# Fitting a minibinder to phosphoribosyl-ATP pyrophosphatase

The surface this binder covers on its target, phosphoribosyl-ATP pyrophosphatase from Betaproteobacteria, is mostly helical and heavily charged. Glutamates and aspartates cluster beside lysines, with a valine and a methionine forming a small nonpolar patch.

Target sequence: MVSADILERLSATLASRRGSDPATSYVAKLFHKGTDEILKKVGEEAVETIMAAKDGDKLHIVREVADLWFHTLVLLEHIGLSHEDVLAELARREGISGIDEKNARKEL

The starting minibinder, 83 residues long: MRPGETFEEYYVRRKREDYQRDPERYKRVARRLLRKLDRIAANGGDLDDADRSAIRILKSVAENMLLRAEAVENGISFDKYFQ

Structure prediction before any mutation:
Amino acid sequence: MVSADILERLSATLASRRGSDPATSYVAKLFHKGTDEILKKVGEEAVETIMAAKDGDKLHIVREVADLWFHTLVLLEHIGLSHEDVLAELARREGISGIDEKNARKEL
Amino acid sequence: MRPGETFEEYYVRRKREDYQRDPERYKRVARRLLRKLDRIAANGGDLDDADRSAIRILKSVAENMLLRAEAVENGISFDKYFQ
């Protein structure tokens, strides 16, 4: 069974690659190139996820969604956030309180 | 994923294989995206600089898809366009 802590381990790995020599890893290169290059990768994976879904190839969909998640985590680390910020927002929406759900809709 | 292969190496190899499997499909999608994005830009007199930057990034996505598909068809290095 795959542990939910994979996101914590992955985020720690991404954080450790910030400021690393860009010649030594793909992620270090992305951080060096900056925000627009990371955003381009997010866009590429979103398009490829759509293409995989239209094919109906489930394994391909999982691979493309994993690529998409990976690059969104890179984006988050680059701007000083992490998967924890996204999980906190999702938890807020999940109905921590139905009353809070009405207030959140006013902000969206 | 192969023995001794890093995640990054696996990622690049997998993408190359996807393009090799059906490069014409990537070219079709890329060309249609470019046409639509060009029309949005041409009709976007009200777009601010941030909107224009987002559209340019999306155009770059489609441009890279086209270049990668052409590279695999012509036996040119795929990794050159993978950035």

Structures and binding changes alike come from computation, and none is measured. Each design mutates the working design, the best one so far. Residues belong to the binder unless marked as the target's.

## 1. M65F

M65, on helix 3, rests against target V47. Phenylalanine brings a predicted gain and is kept. Its ring touches target E44 and E48 as well as V47, probably covering this helix more fully. Elsewhere, the Q83 backbone gains a hydrogen bond to target K33.

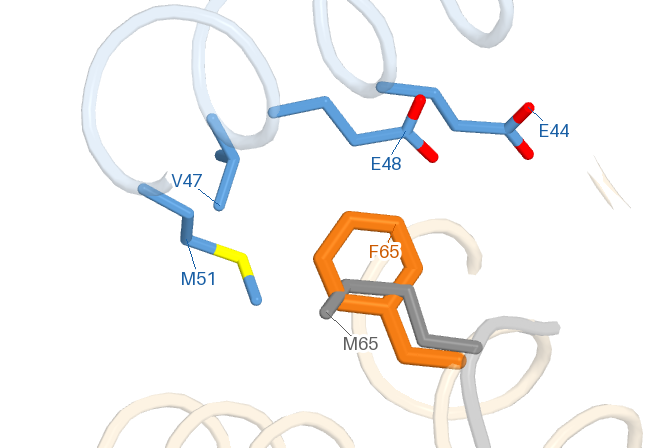
M65F beside target E44, V47, E48 and M51, with the old side chain gray, the new one orange and target residues blue. In every panel, a dashed line is a polar contact in that particular model; the description keeps to bonds found in a majority of the models.

## 2. D18N/R68K/F82Y

On helix 1, D18 hydrogen-bonds to target H60 but lies near target E64, another negative charge. R68 forms a salt bridge with target E44, and F82 grazes target K41.

The trio is superior by the score and carries forward. N18 hydrogen-bonds to target E48, H60 and E64, K68 keeps the bridge, and Y82 makes only light contact. Trading repulsion for hydrogen bonds plausibly helps, though D18N is not tested alone.

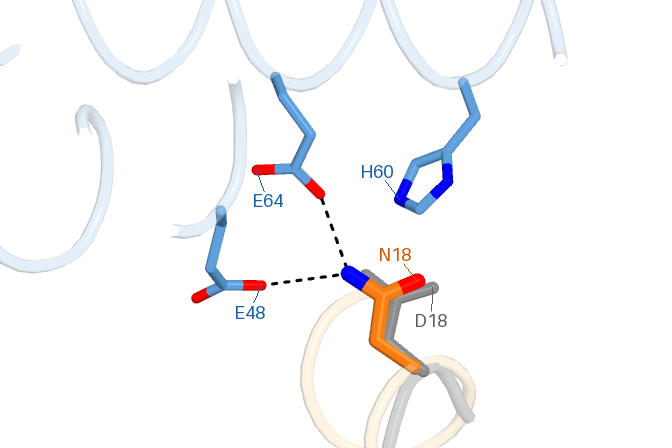
D18N with target E48, H60 and E64.

## 3. Y11H/R14N/K15Y

Along helix 1, Y11 lies against target Y26, D67 and H71 and hydrogen-bonds to target K41 and E45. R14 pairs with target D67, and K15 with target E45, E48, E64 and D67.

A large predicted loss follows. The binder can no longer be placed reliably, perhaps because the target's acidic cluster loses its positive partners.

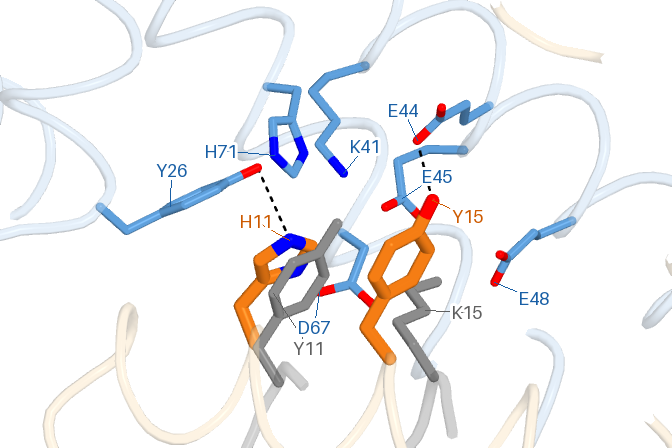
Y11H and K15Y among target Y26, K41, E45, E48 and D67.

## 4. Y26K/V61L/F65Y

Binder Y26, on helix 2, touches target E48 and M51. On helix 3, V61 sits over target K40, G43 and E44, and F65 over target E44 and V47.

By the score, this design is far inferior. K26 forms a salt bridge with target E48 while K15 loses its own, so the lysines may compete. L61 keeps valine's partners, and Y65 adds hydrogen bonds to target E48 and the E44 backbone. Extra bonds need not improve an interface.

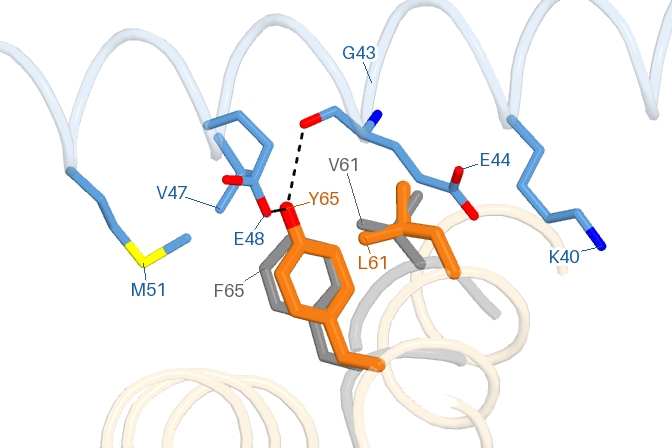
F65Y and V61L against target K40, G43, E44, V47 and E48.

## 5. R2L

R2 sits in a loop without lasting target contact. Predicted binding is essentially unchanged, so the mutation is dropped. Leucine finds no partner either.

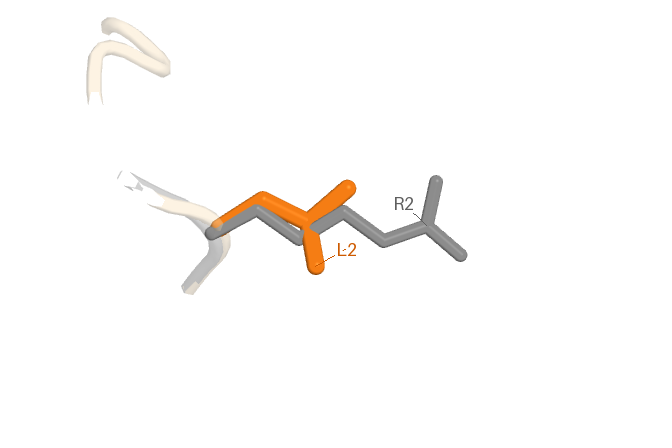
R2L, with no target residue close enough to draw.

## 6. E9Q

E9 belongs to helix 1 but does not engage the target. The result is a tie, and the working design stands. Glutamine also stays off the interface, suggesting that this charge matters little.

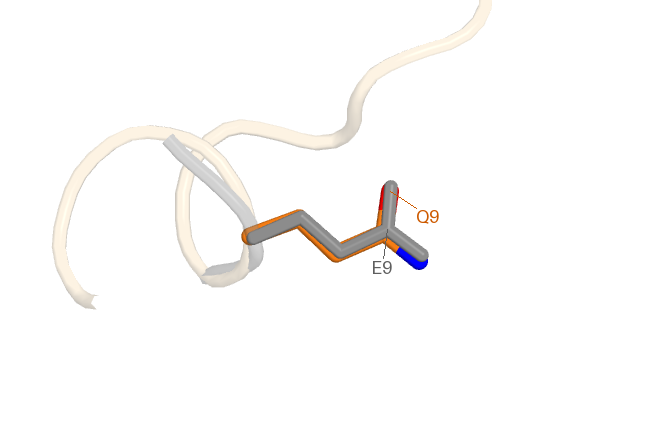
E9Q, with no target residue nearby.

## 7. E9Q/K36A/N64S

Neither E9 nor helix 2's K36 holds the target, while N64 on helix 3 hydrogen-bonds to target E44. Together the mutations give a predicted gain and enter the working design.

Serine preserves that bond with a shorter side chain, and S60 replaces I57 against target K40. E9Q alone made no clear difference, and these small shifts leave the gain largely unexplained.

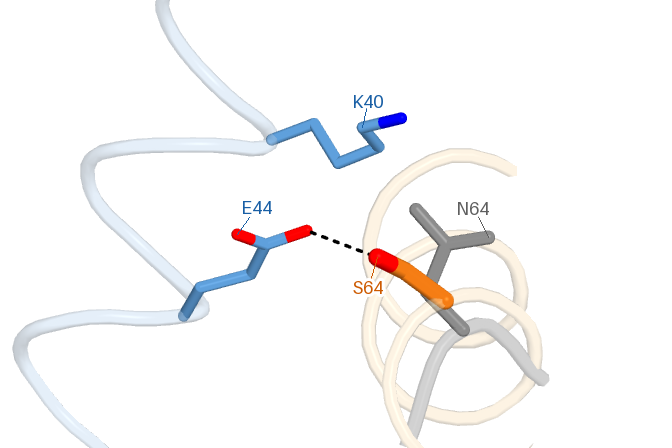
N64S near target K40 and E44.

## 8. E24A/D48S/S77D

E24 on helix 2 and the loop residues D48 and S77 lie outside the interface. The score hardly moves, and none of the mutations is kept. The replacements also lack target partners.

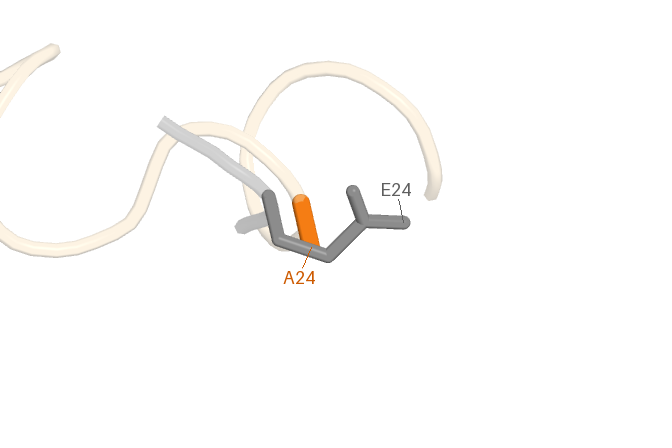
E24A, with no target residue in range.

## 9. R25F/Y26K/K68R

R25, on helix 2, pairs with target D55 and hydrogen-bonds to the backbone of target M51. Binder Y26 meets target E48 and M51, and K68 pairs with target E44.

The predicted loss is large. F25 still touches target M51 but cannot make arginine's polar links. K26 again bridges to target E48, and R68 retains target E44. The helix 2 mutations are the likelier cause, since they change the chemistry most.

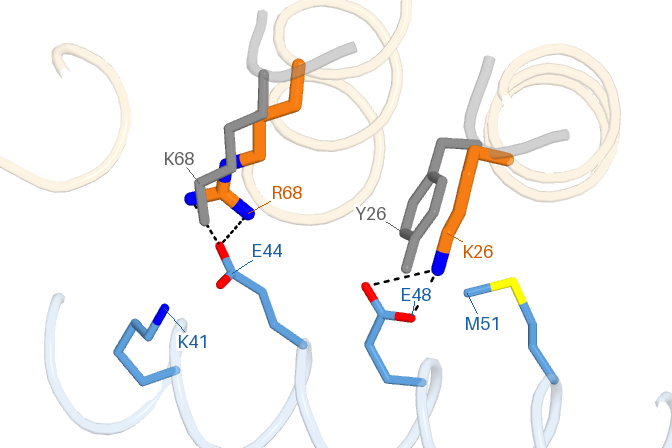
Y26K and K68R with target K41, E44, E48 and M51.

## 10. E8Y/N18T/V61Q

E8, on helix 1, forms a salt bridge with target R17 and a hydrogen bond to the backbone of target Y26. N18 bonds to target E48 and E64, and V61 covers target G43.

This combination is markedly inferior by the score. Y8 and T18 give up those polar links, which may outweigh Q61's new hydrogen bond to the backbone of target K40.

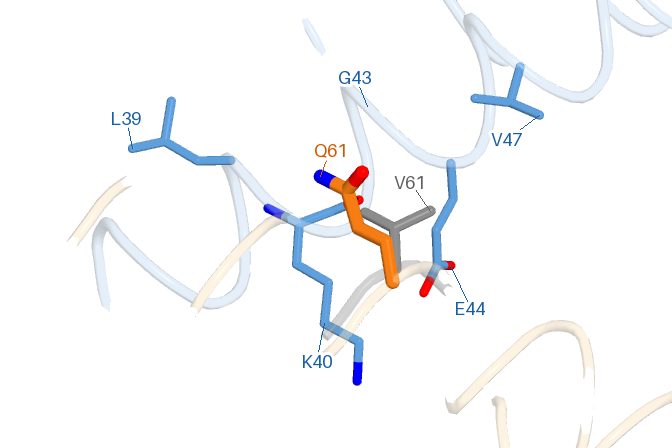
V61Q beside target K40, G43 and E44.

## 11. Y11N

Y11 nestles against target Y26, D67 and H71 while bonding to target K41 and E45. Asparagine produces a predicted loss. It only brushes target D67, so this single mutation suggests that tyrosine's reach and broad ring matter.

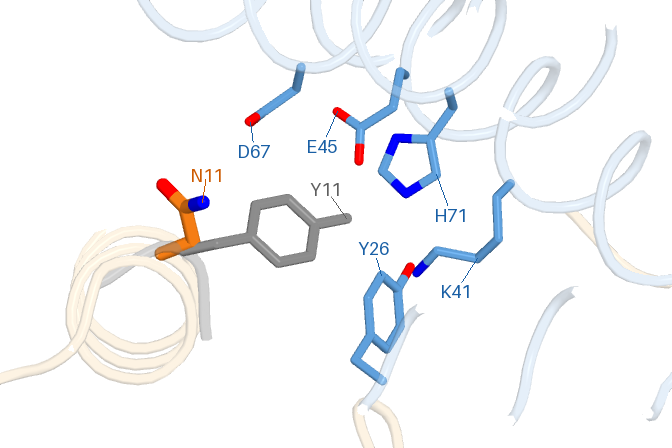
Y11N among target Y26, K41, E45, D67 and H71.

## 12. R39N/L67A/K80A

R39, L67 and K80, on helices 2, 3 and 4, make no persistent target contact. Neither gain nor loss is predicted, leaving the working design in place. The shorter replacements stay clear of the target too.

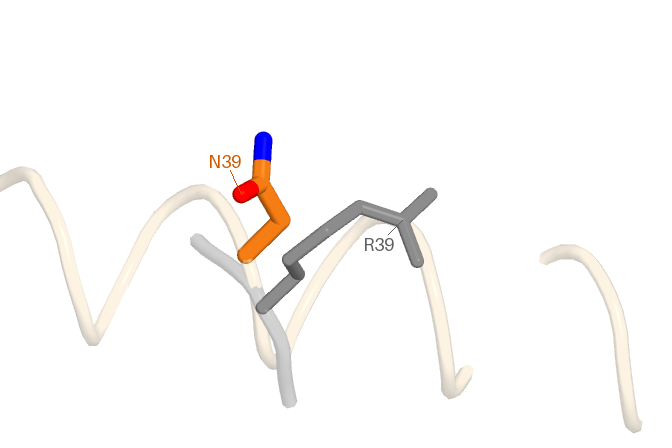
R39N, with no target residue close by.

## 13. A30G/G44A/E63N

A30 and G44 on helix 2, like E63 on helix 3, have no regular target partner. The design scores about level and is set aside. None of the new residues joins the interface.

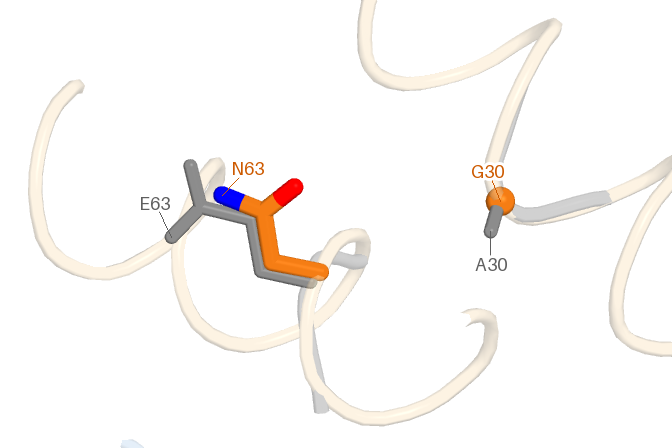
A30G and E63N, with no target residue near enough to show.

## 14. E8L/R25Q/V61T

E8 and R25 form salt bridges with target R17 and D55 respectively, and V61 lies over target G43. The result is inferior by the score.

L8 and Q25 retain packing but lose their bridges and backbone hydrogen bonds, a plausible cost. T61, similar to valine in size, adds a hydrogen bond to the backbone of target K40, apparently too little to compensate.

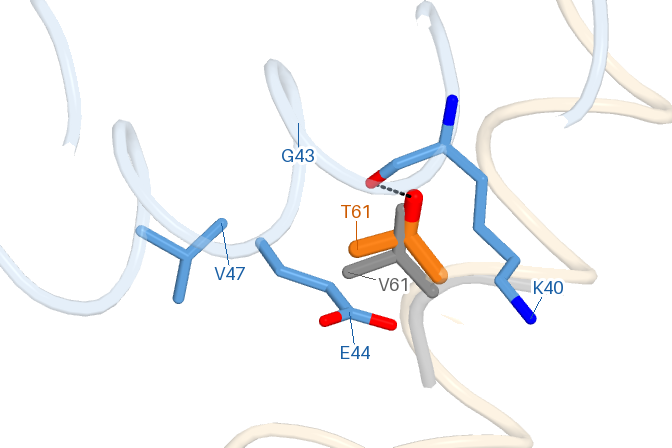
V61T with target K40, G43, E44 and V47.

## 15. F7I/A62G/L66I

In the working design, F7 on helix 1 and A62 and L66 on helix 3 lack sustained target contact. Predicted binding stays much the same, and nothing carries forward. The substitutes likewise sit outside the interface.

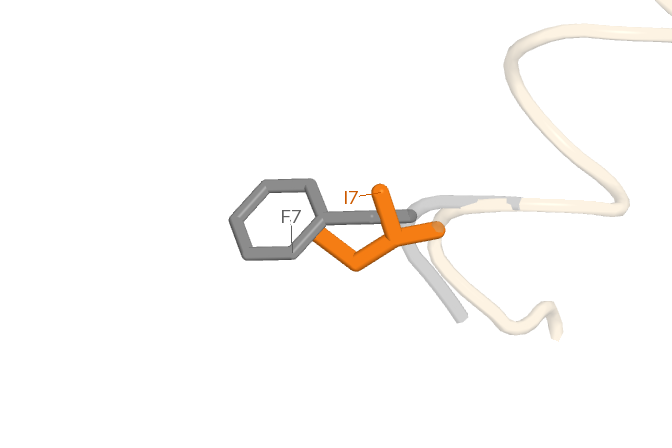
F7I, with no target residue in view.

## 16. S60Q/S64M/Q83N

S60 leans on target K40, S64 hydrogen-bonds to target E44, and the terminal Q83 skims target K29 and K33. The score is comparable, so the working design stays.

Q60 still meets target K40, M64 trades the hydrogen bond for packing, and the N83 backbone bonds to target K33. The bond at position 64 therefore seems replaceable.

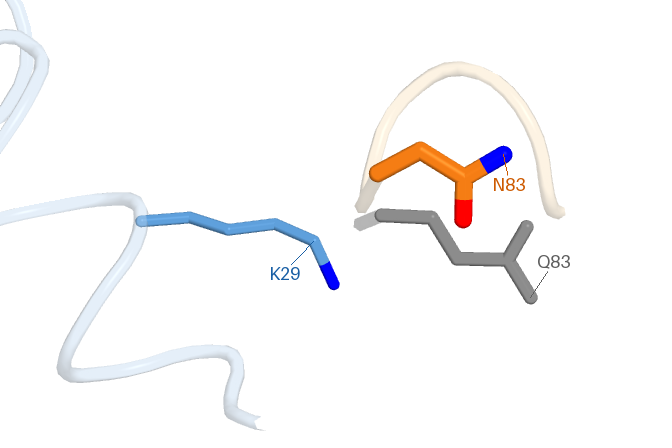
Q83N near target K29.

## 17. E8M/I57M/F65Y

E8 pairs with target R17. On helix 3, I57 touches target D36 and L39, and F65 covers target E44, V47 and E48.

The mutations bring a steep predicted loss. M8 forfeits the salt bridge, M57 keeps the same partners, and Y65 bonds to the backbone of target E44. Binder N18 and Y26 lose their hydrogen bonds to target E48, hinting that the added hydroxyl disturbs that network, though its effect is not isolated.

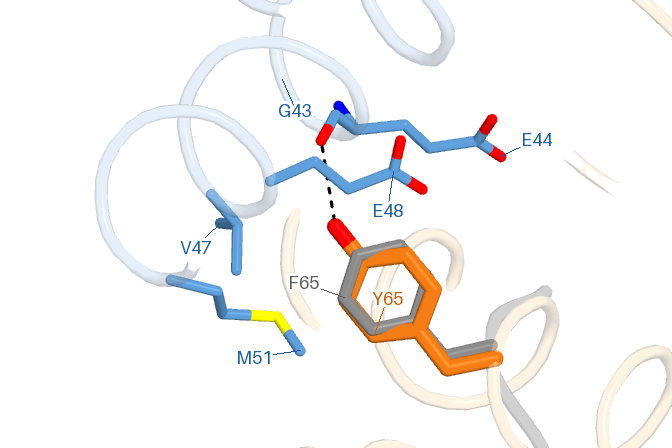
F65Y against target E44, V47, E48 and M51.

## 18. R14Q/N18H/V61K

R14 contacts target R63 and D67, N18 bonds to target E48 and E64, and V61 fits against target K40, G43 and E44.

The score rates this design far inferior. No dependable binding arrangement emerges, so contacts cannot explain why. Removing a salt bridge and placing a lysine beside target K40 could both contribute.

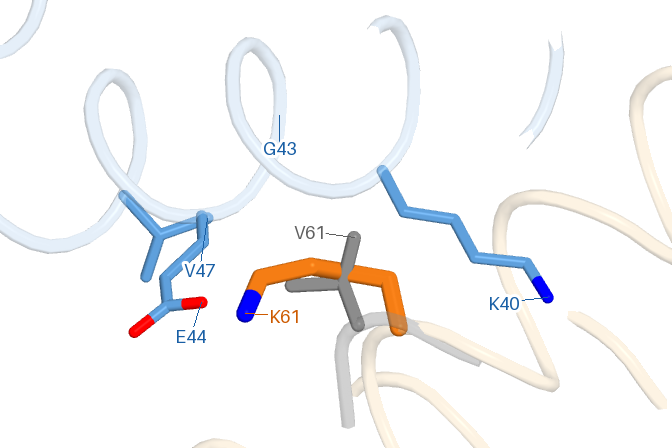
V61K beside target K40, G43, E44 and V47.

## 19. E24A

E24, on helix 2, has no stable target contact. Mutating it alone leaves predicted binding about even, and alanine is not adopted. As in design 8, it gains no partner.

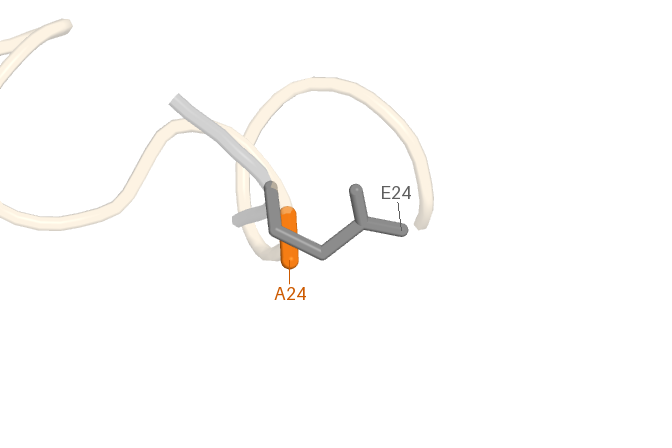
E24A, with no neighboring target residue to draw.

## What this target wants

Design 7 is the best overall, carrying E9Q/D18N/K36A/N64S/M65F/R68K/F82Y. It is far superior to the start by the score, and its interface is predicted with confidence.

Final sequence: MRPGETFEQYYVRRKRENYQRDPERYKRVARRLLRALDRIAANGGDLDDADRSAIRILKSVAESFLLKAEAVENGISFDKYYQ

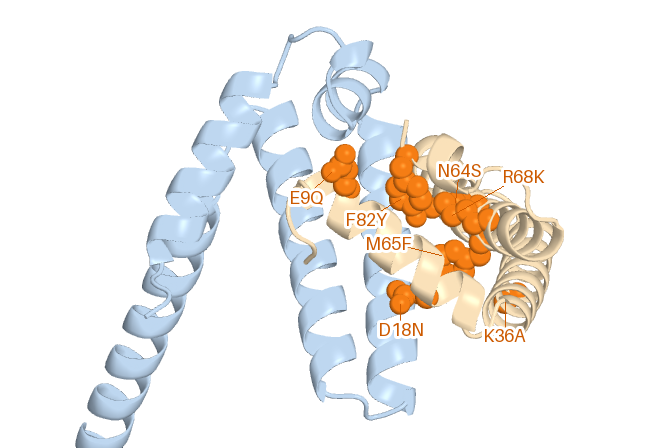
The final complex, with the target pale blue, the binder pale orange and side chains that differ from the start as orange spheres.

The predictions favor a helix 1 that complements the target's acidic cluster, with positive R14 and K15, a neutral amide at 18 and tyrosine at 11. They also favor an acid at 8 facing target R17, arginine at 25 facing target D55, and tyrosine at 26 across target E48 and M51.

On helix 3, they favor compact, nonpolar valine at 61 over target G43 and phenylalanine at 65 over target V47. Positions 60 and 64 appear more tolerant, and mutations confined to positions off the interface change little.

The predictions argue against shortening Y11, removing the salt bridges, putting lysine at 26 or tyrosine at 65, and making 61 larger or more polar. Among these interface preferences, only Y11 and F65 are supported by single mutations; the rest are inferred from combinations.